Side-chain replacements in an antibody against ubiquitin-related modifier 1

The target is the ubiquitin-related modifier 1 homolog of Dictyostelium discoideum. The site is made largely of loops, including a lysine-rich stretch and the C-terminal tail, with a few helix and strand residues alongside.

Target sequence: MKVKIELSGGLELLFDKKKVHEIEFSDKNEIPLKDLILYMRDNLLKERSELFVVDDTVRPGILVLINDADWELFGGISYNVEDKDTIIFISTLHGG

Starting antibody Fv: VH: EVQLVESGGGLVQPGGSLRLSCAASGFTFSNYNMNWVRQAPGKGLEWVSWINAFLGLTYYADSVKGRFTISRDNAKNSLSLQMNSLRDEDTAVYYCAREVILDDYYGMDVWGQGTTVTVSS VL: DIQMTQSPSSVSASVGDRVTITCRASQGISSFLAWYQQKPGKAPKFLIYAASSLQSGVPSRFSGSGSGTDFTLTISSLQPEDFATYYCLQNYEIPWTFGGGTKVEIK

This is the structural model for those sequences.
Amino acid sequence: MKVKIELSGGLELLFDKKKVHEIEFSDKNEIPLKDLILYMRDNLLKERSELFVVDDTVRPGILVLINDADWELFGGISYNVEDKDTIIFISTLHGG
Amino acid sequence: EVQLVESGGGLVQPGGSLRLSCAASGFTFSNYNMNWVRQAPGKGLEWVSWINAFLGLTYYADSVKGRFTISRDNAKNSLSLQMNSLRDEDTAVYYCAREVILDDYYGMDVWGQGTTVTVSS
Amino acid sequence: DIQMTQSPSSVSASVGDRVTITCRASQGISSFLAWYQQKPGKAPKFLIYAASSLQSGVPSRFSGSGSGTDFTLTISSLQPEDFATYYCLQNYEIPWTFGGGTKVEIK
């Protein structure tokens, strides 16, 4: 499966200043969003993990959009990410 | 008027050190991320380093990582580049540049006029 | 690292000519490409962000196009002040990398 991750609002600064990450999971058809978030923490995040993840979910204040809709409409952290999903994480970490 | 002015360039021997400064005026320096970009004589542009306004995050080109340190003093409206273990290939004009974000895209909208570093035996 | 290949390295042109400069990325960079103009002895000037969006104050004779790997800067009718070196920059991922430059010279 292929997933597109978009980071905005300064959150990308924790991920090598890269706003778009295209990830392939060649042995899976879906993954829990929780597992995607932990994958990002363990494989893409460079430092300051507390600004992204708290208690195996996103830090309070991070907005999560699944295919342009608020993740709460899909069950939040319990959502199963599917092929070609776009997951957007937005925070207010950006300077000026 | 928004302005950036670099200083601290000069002649130095290989293995030596220099500290470059960039003085900012005409804008709220503490709100802007900043870059260093260099240009060797007769060559193209090379991105060197970046520093965040709020979080103290930094990034470096591989060619300078471990030898150069970017820093800022928001109270003095100044950006610095500490350059250690200098090599002949570090010879360049060094520019500081202000980062802007336009429609969620990065740009370097204001540049200084540069300061020249010459590393020569 | 993403390598940016600019072509041509130089072009000789007359006032009023249409000039086209290309930039190719070694991998997909979406629209995370900027263009800069540099005159001799001067700092670069920011022209275009997001591959095709003109910075404020840039004349409408400049245009940018492309996404993915292939990008173009076009000057529709070259003016005397446009003789300069032009650089593309990918800002898709660190380290940010410039193209090698294209020098536009008077014929």

Structures and outcomes alike are computed, so a prediction, not an experiment, decides how each mutant fares. Residues are numbered sequentially along each chain, not by an antibody scheme.

In the starting model, target Lys17 forms a salt bridge with heavy-chain Glu99 and is surrounded by heavy-chain Trp50 and Tyr106 and light-chain Ile94 and Trp96. Target Lys18 pairs with light-chain Glu93, and target Lys19 with heavy-chain Asp104. The CDR-H2 loop reaches target Leu13, Asp16, Glu47, Arg48 and the tail. Each mutant is built on and compared with the current lead, initially this design.

Heavy-chain N31Y, in CDR-H1, leaves predicted affinity about the same. The asparagine has no consistent partner, whereas the tyrosine rests against target Leu93 and forms backbone hydrogen bonds with target Thr92 and Leu93. The antibody also sits differently, so these contacts are not simple additions to the old interface. Asn31 stays.

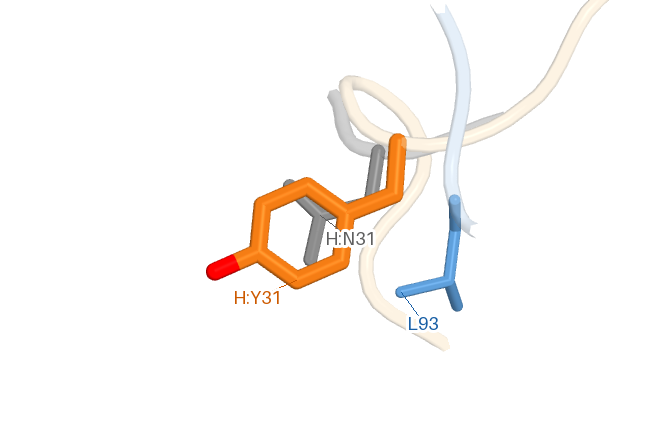
Heavy-chain N31Y near target Leu93, with the old binder laid onto the new pose, the old side chain gray, the new one orange and the target blue. Each close-up shows one of several predicted models, with close polar atoms joined by dashes; the text follows the consensus of the predictions, so the two can differ.

With heavy-chain L57I, in CDR-H2, predicted affinity is essentially unchanged. Leucine lies against target Leu13 and Glu47, and its isomer keeps only the Leu13 contact. Elsewhere, gains and losses appear to balance: heavy-chain Asn31 reaches target Gly96, for example, while heavy-chain Phe54 leaves target His94. The replacement is not kept.

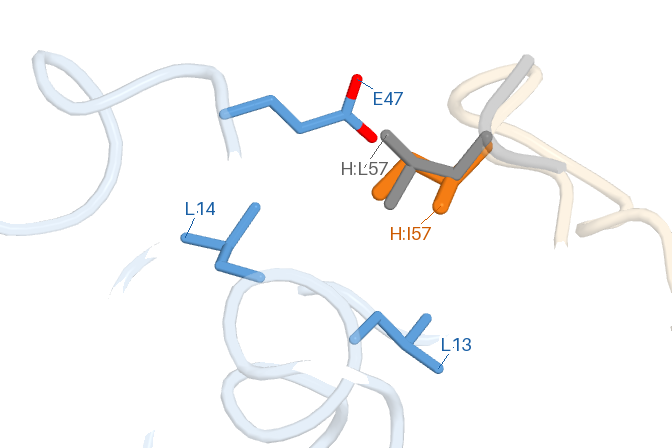
Heavy-chain L57I beside target Leu13, Leu14 and Glu47.

Light-chain I94Y, in CDR-L3, is neither favored nor disfavored by the calculation. Isoleucine leans on target Lys17. The larger tyrosine meets target Gly10, Glu12 and Leu13 and makes a backbone hydrogen bond to Lys17, but in an altered pose that is predicted to be no better overall. The starting design remains the current lead.

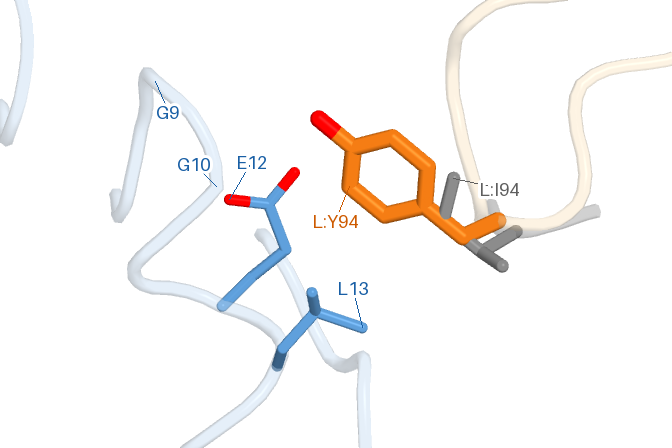
Light-chain I94Y with target Gly9, Gly10, Glu12 and Leu13, the old binder overlaid on the new pose.

Predicted affinity falls sharply with heavy-chain L55R, in CDR-H2. The leucine makes a backbone hydrogen bond to target Arg48, while the mutant cannot be placed reliably on the target. A positive charge near Arg48 could be repulsive, although without a trustworthy structure that is only an inference. Leu55 is retained.

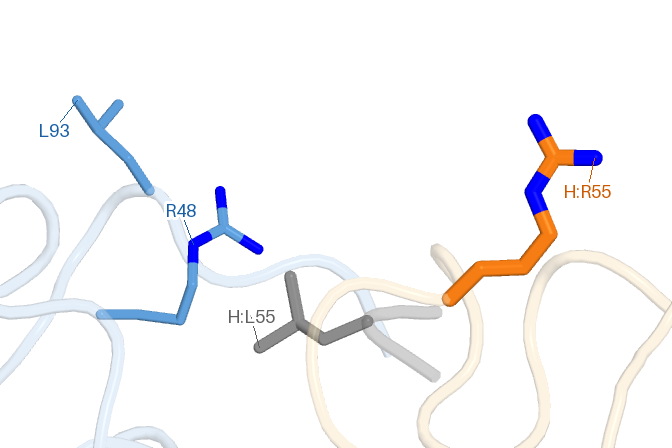
Heavy-chain L55R with target Arg48 and Leu93.

Predicted affinity rises with heavy-chain N33D, in CDR-H1. Asparagine only grazes target His94, and aspartate only grazes target Lys17, so direct contacts do not explain the gain. The two side chains are nearly the same size, and the likeliest reading is that the added negative charge complements the nearby target lysines. This mutant becomes the current lead.

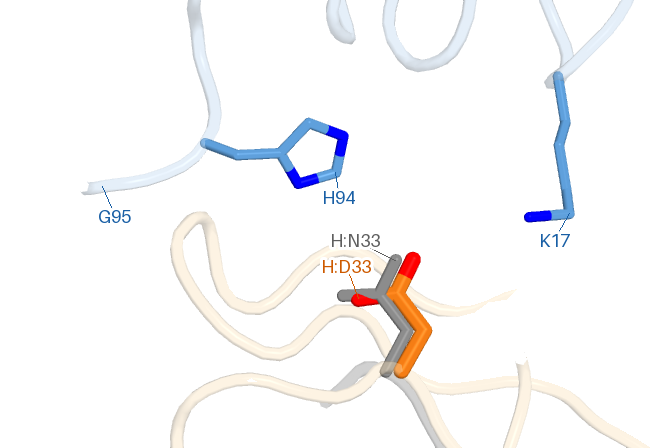
Heavy-chain N33D near target Lys17, His94 and Gly95.

Light-chain E93Q, in CDR-L3, makes little difference to predicted affinity. The salt bridge to target Lys18 becomes a hydrogen bond, and packing against that lysine persists. Neighboring light-chain Ile94 gains contact with target Asp16, while heavy-chain Phe54 loses target Gly95. A neutral polar partner seems adequate for Lys18, but the current lead keeps Glu93.

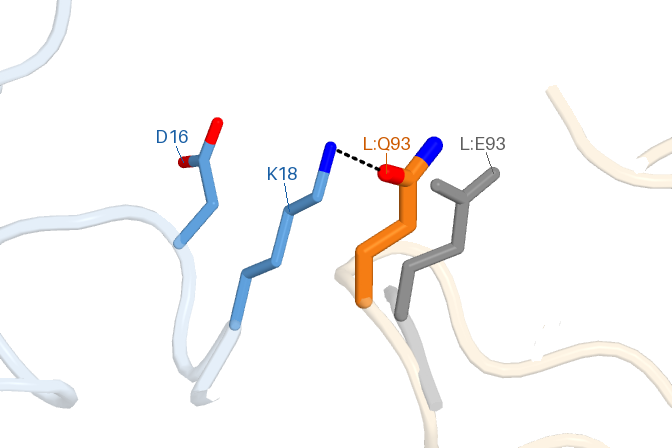
Light-chain E93Q beside target Asp16 and Lys18.

For heavy-chain I101E, in CDR-H3, predicted affinity holds level. Isoleucine has no persistent contact in the current lead. Glutamate forms a salt bridge with target Lys19, and heavy-chain Asp33 gains one with target Lys17. However, the new carboxylate also sits close to target Glu12, where repulsion may offset the attraction. The current lead is unchanged.

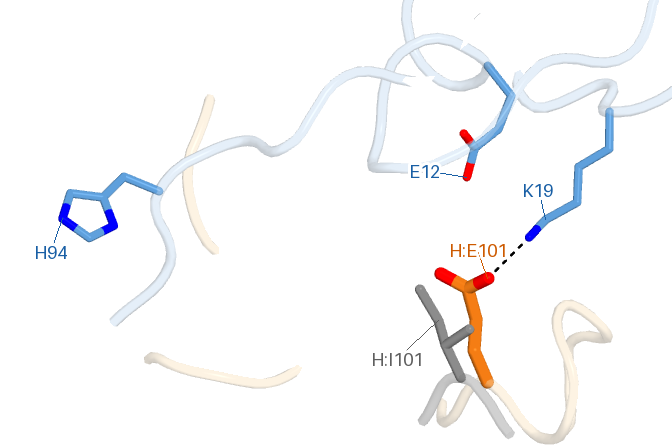
Heavy-chain I101E with target Glu12, Lys19 and His94.

Light-chain I94L is slightly disfavored by the calculation. Leucine preserves the contact with target Lys17 and adds packing and a backbone hydrogen bond with target Asp16. Meanwhile, heavy-chain Tyr59 loses its hydrogen bonds to the backbone of target Leu13 and Asp16, along with its packing against Lys17. The local gain seems to come at a neighbor's expense, and Ile94 stays.

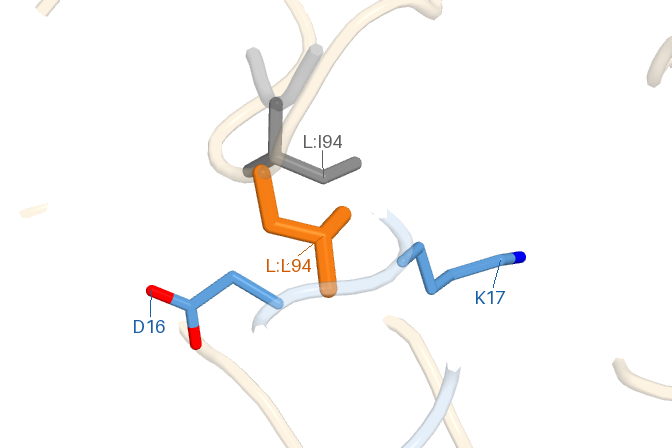
Light-chain I94L next to target Asp16 and Lys17.

Predicted affinity hardly moves with light-chain Y92F, in CDR-L3. Both rings lie against target Lys18, and phenylalanine also touches target Val20, while heavy-chain Phe54 loses contact with target Gly95. The tyrosine hydroxyl appears dispensable here, but removing it brings no clear advantage, and the mutant is set aside.

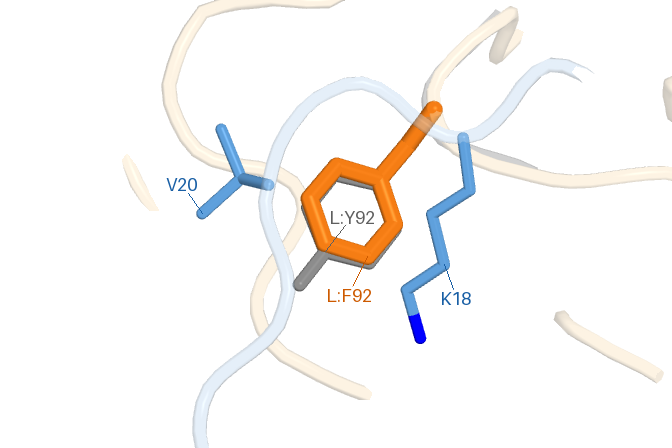
Light-chain Y92F beside target Lys18 and Val20.

Heavy-chain D104F, in CDR-H3, causes a large decrease in predicted affinity. Aspartate holds target Lys19 through a salt bridge and a backbone hydrogen bond. With phenylalanine, the prediction settles on no dependable arrangement. A bulky, uncharged ring cannot supply the ion pair, which plausibly accounts for the loss. The replacement is dropped.

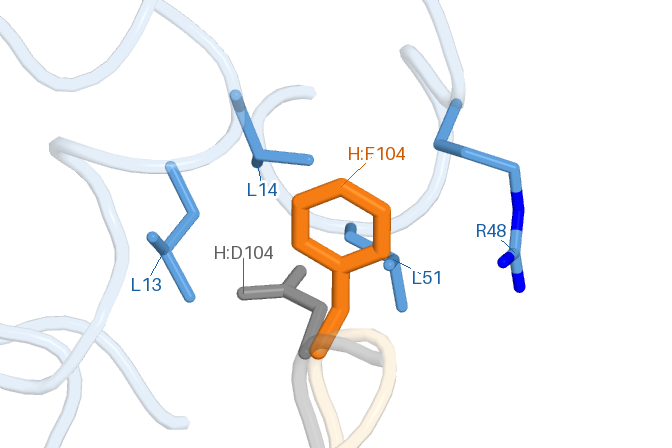
Heavy-chain D104F with target Leu13, Leu14, Arg48 and Leu51, the old binder overlaid on the new pose.

At the same position, heavy-chain D104R is strongly disfavored by the calculation. It puts a positive charge where aspartate pairs with target Lys19, and again the modelled complex is too uncertain to interpret. Both replacements remove the acid and add bulk, suggesting that this position needs negative charge, small size or both. Asp104 remains.

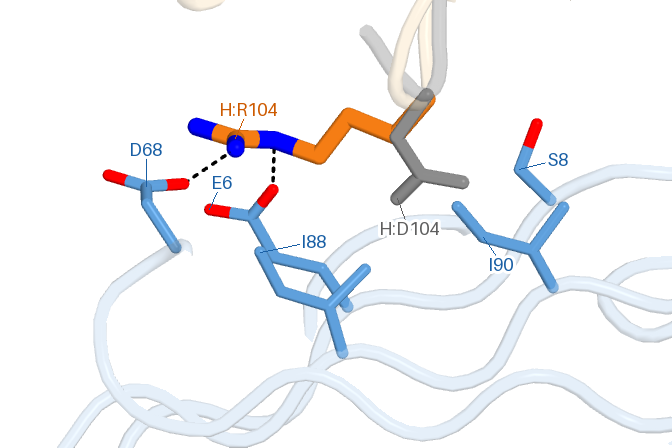
Heavy-chain D104R with target Glu6, Ser8, Asp68, Ile88 and Ile90, the old binder overlaid on the new pose.

With heavy-chain E99Y, also in CDR-H3, predicted affinity falls steeply. Glutamate supplies the salt bridge to target Lys17, and the tyrosine mutant yields no reliable pose. A lysine surrounded by aromatic and aliphatic side chains probably depends on a nearby countercharge, and another ring may also crowd it. Glu99 is kept.

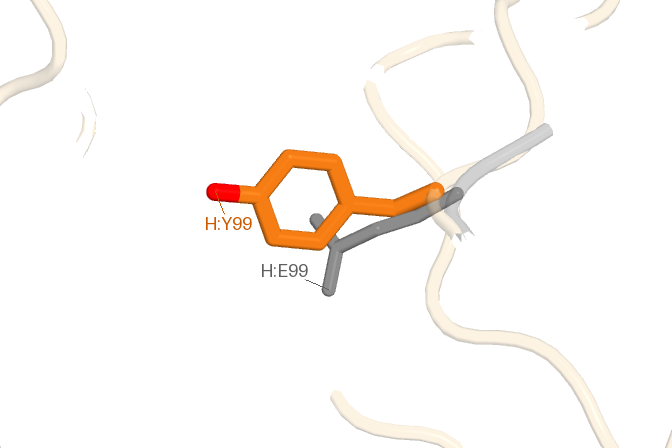
Heavy-chain E99Y with the old binder overlaid on the new pose and no target residue close enough to draw.

The calculation is indifferent to heavy-chain V100I, the next position along CDR-H3. Neither valine nor isoleucine engages the target consistently, which may be why the extra carbon matters so little. Elsewhere, light-chain Tyr92 picks up target Val20 and heavy-chain Phe54 lets go of target Gly95. Val100 stays.

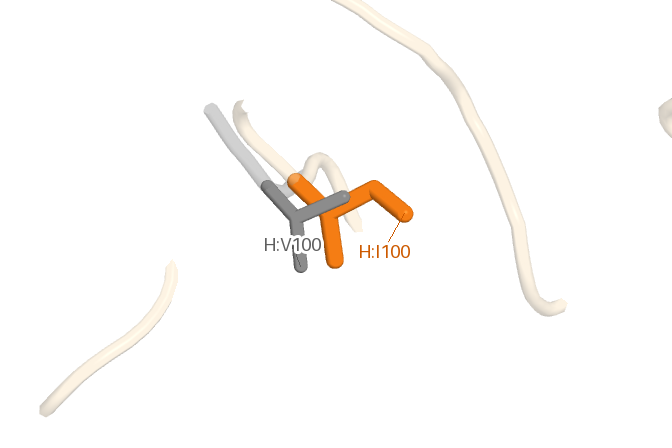
Heavy-chain V100I, with no target residue near enough to be shown.

Predicted affinity decreases with heavy-chain W50Q, in CDR-H2. Tryptophan spans target Leu13 and Lys17, whereas glutamine touches and hydrogen-bonds to Lys17 but gives up Leu13. Heavy-chain Asp33 gains contacts with target Lys17 and Gly96, yet others disappear, including the hydrogen bond from heavy-chain Tyr59 to target Asp16. New polar contacts apparently cannot make up for the broad indole surface, so Trp50 is retained.

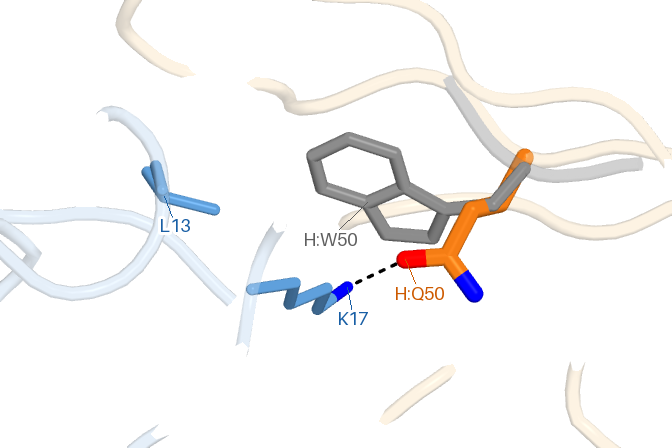
Heavy-chain W50Q beside target Leu13 and Lys17.

Heavy-chain N52D, in CDR-H2, gives a slight increase in predicted affinity. Both side chains merely brush target Leu13, so the contacts offer no explanation. Longer-range attraction to the positively charged site is one possibility. The replacement joins N33D in the current lead.

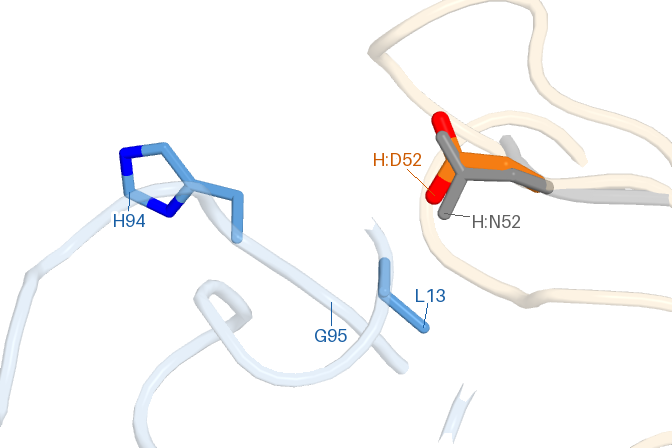
Heavy-chain N52D near target Leu13, His94 and Gly95.

When heavy-chain I101E is made on this background, predicted affinity rises slightly. Isoleucine makes only glancing contact with target Gly96, while glutamate again bridges to target Lys19 and lies near target Glu12. The same replacement is neutral without N52D, so its effect may depend on context, although so small a difference deserves caution. Glu101 is carried forward.

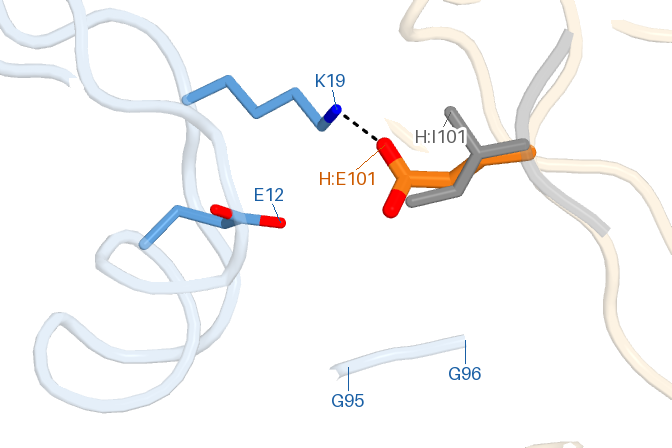
Heavy-chain I101E with target Glu12, Lys19, Gly95 and Gly96.

Heavy-chain L57V is disfavored by the calculation. Leucine sits against target Leu13 and Glu47, and the shorter valine scarcely reaches either. Heavy-chain Leu55 also loses target Leu93, though heavy-chain Asp33 gains contacts with target Lys17 and His94. Since isoleucine keeps the Leu13 contact and is tolerated in the starting design, reach probably matters more than branching. Leu57 stays.

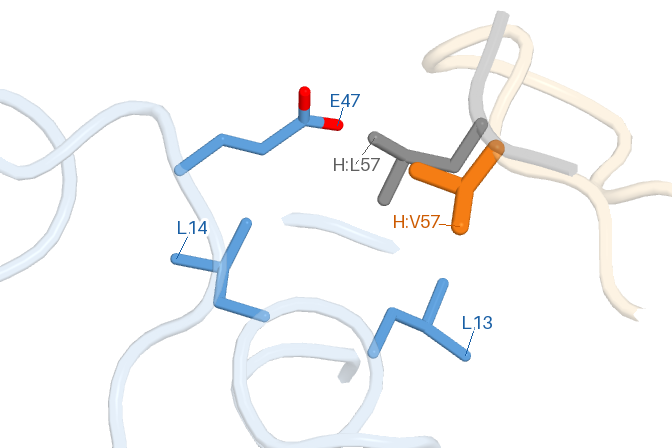
Heavy-chain L57V beside target Leu13, Leu14 and Glu47.

Heavy-chain F54Y, in CDR-H2, leaves predicted affinity roughly where it is. Phenylalanine covers target His94 and Gly95, and tyrosine keeps only His94. Heavy-chain Leu55 shifts from target Leu93 to Gly95, heavy-chain Asp33 gains a salt bridge to target Lys17, and heavy-chain Asp104 loses its bridge to target Lys19. These exchanges seem to cancel, and Phe54 remains.

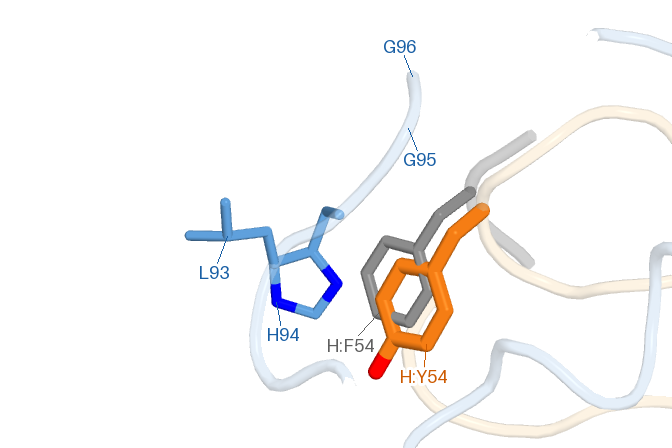
Heavy-chain F54Y with target Leu93, His94, Gly95 and Gly96.

The best design overall carries heavy-chain N33D, N52D and I101E. Its predicted affinity is far higher than that of the starting design, and its interface is modelled with confidence.

Final antibody Fv: VH: EVQLVESGGGLVQPGGSLRLSCAASGFTFSNYDMNWVRQAPGKGLEWVSWIDAFLGLTYYADSVKGRFTISRDNAKNSLSLQMNSLRDEDTAVYYCAREVELDDYYGMDVWGQGTTVTVSS VL: DIQMTQSPSSVSASVGDRVTITCRASQGISSFLAWYQQKPGKAPKFLIYAASSLQSGVPSRFSGSGSGTDFTLTISSLQPEDFATYYCLQNYEIPWTFGGGTKVEIK

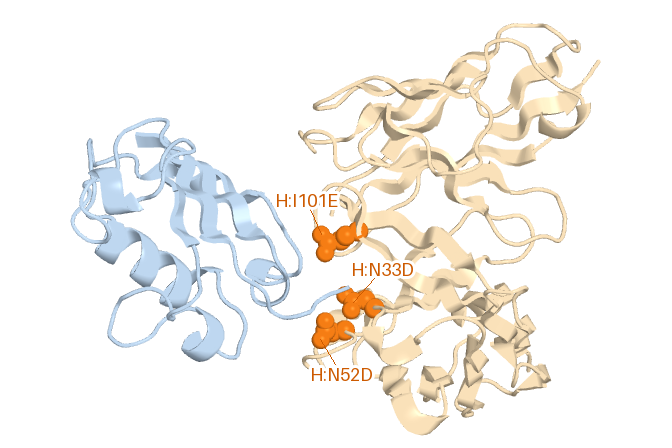
The whole final complex, with the target pale blue, the antibody pale orange and the side chains that differ from the start as orange spheres.

Against this target, the predictions favor an acidic surface facing the lysine-rich loop. Heavy-chain Glu99 pairs with target Lys17 and heavy-chain Asp104 with target Lys19, and neither tolerates the large replacements tried. Further acids help, plainly at heavy-chain position 33 and slightly at 52 and 101, the last only with Asp52 already present. Target Lys18 appears less demanding, accepting glutamate or glutamine at light-chain position 93.

Around these charges, the predictions favor side chains with enough nonpolar surface to reach the target: tryptophan at heavy-chain position 50 and leucine or isoleucine at 57, both against target Leu13. Either phenylalanine or tyrosine serves at heavy-chain position 54, by the target's tail, and at light-chain position 92. Heavy-chain Tyr59 and Tyr106 and light-chain Phe32 and Trp96 also line the modelled interface, though no mutant tests them directly.

The predictions argue against arginine at heavy-chain position 55 or 104, aromatic rings in place of the central acids, smaller side chains that pull away from target Leu13, and new local contacts that cost heavy-chain Tyr59 its hydrogen bonds to the target backbone.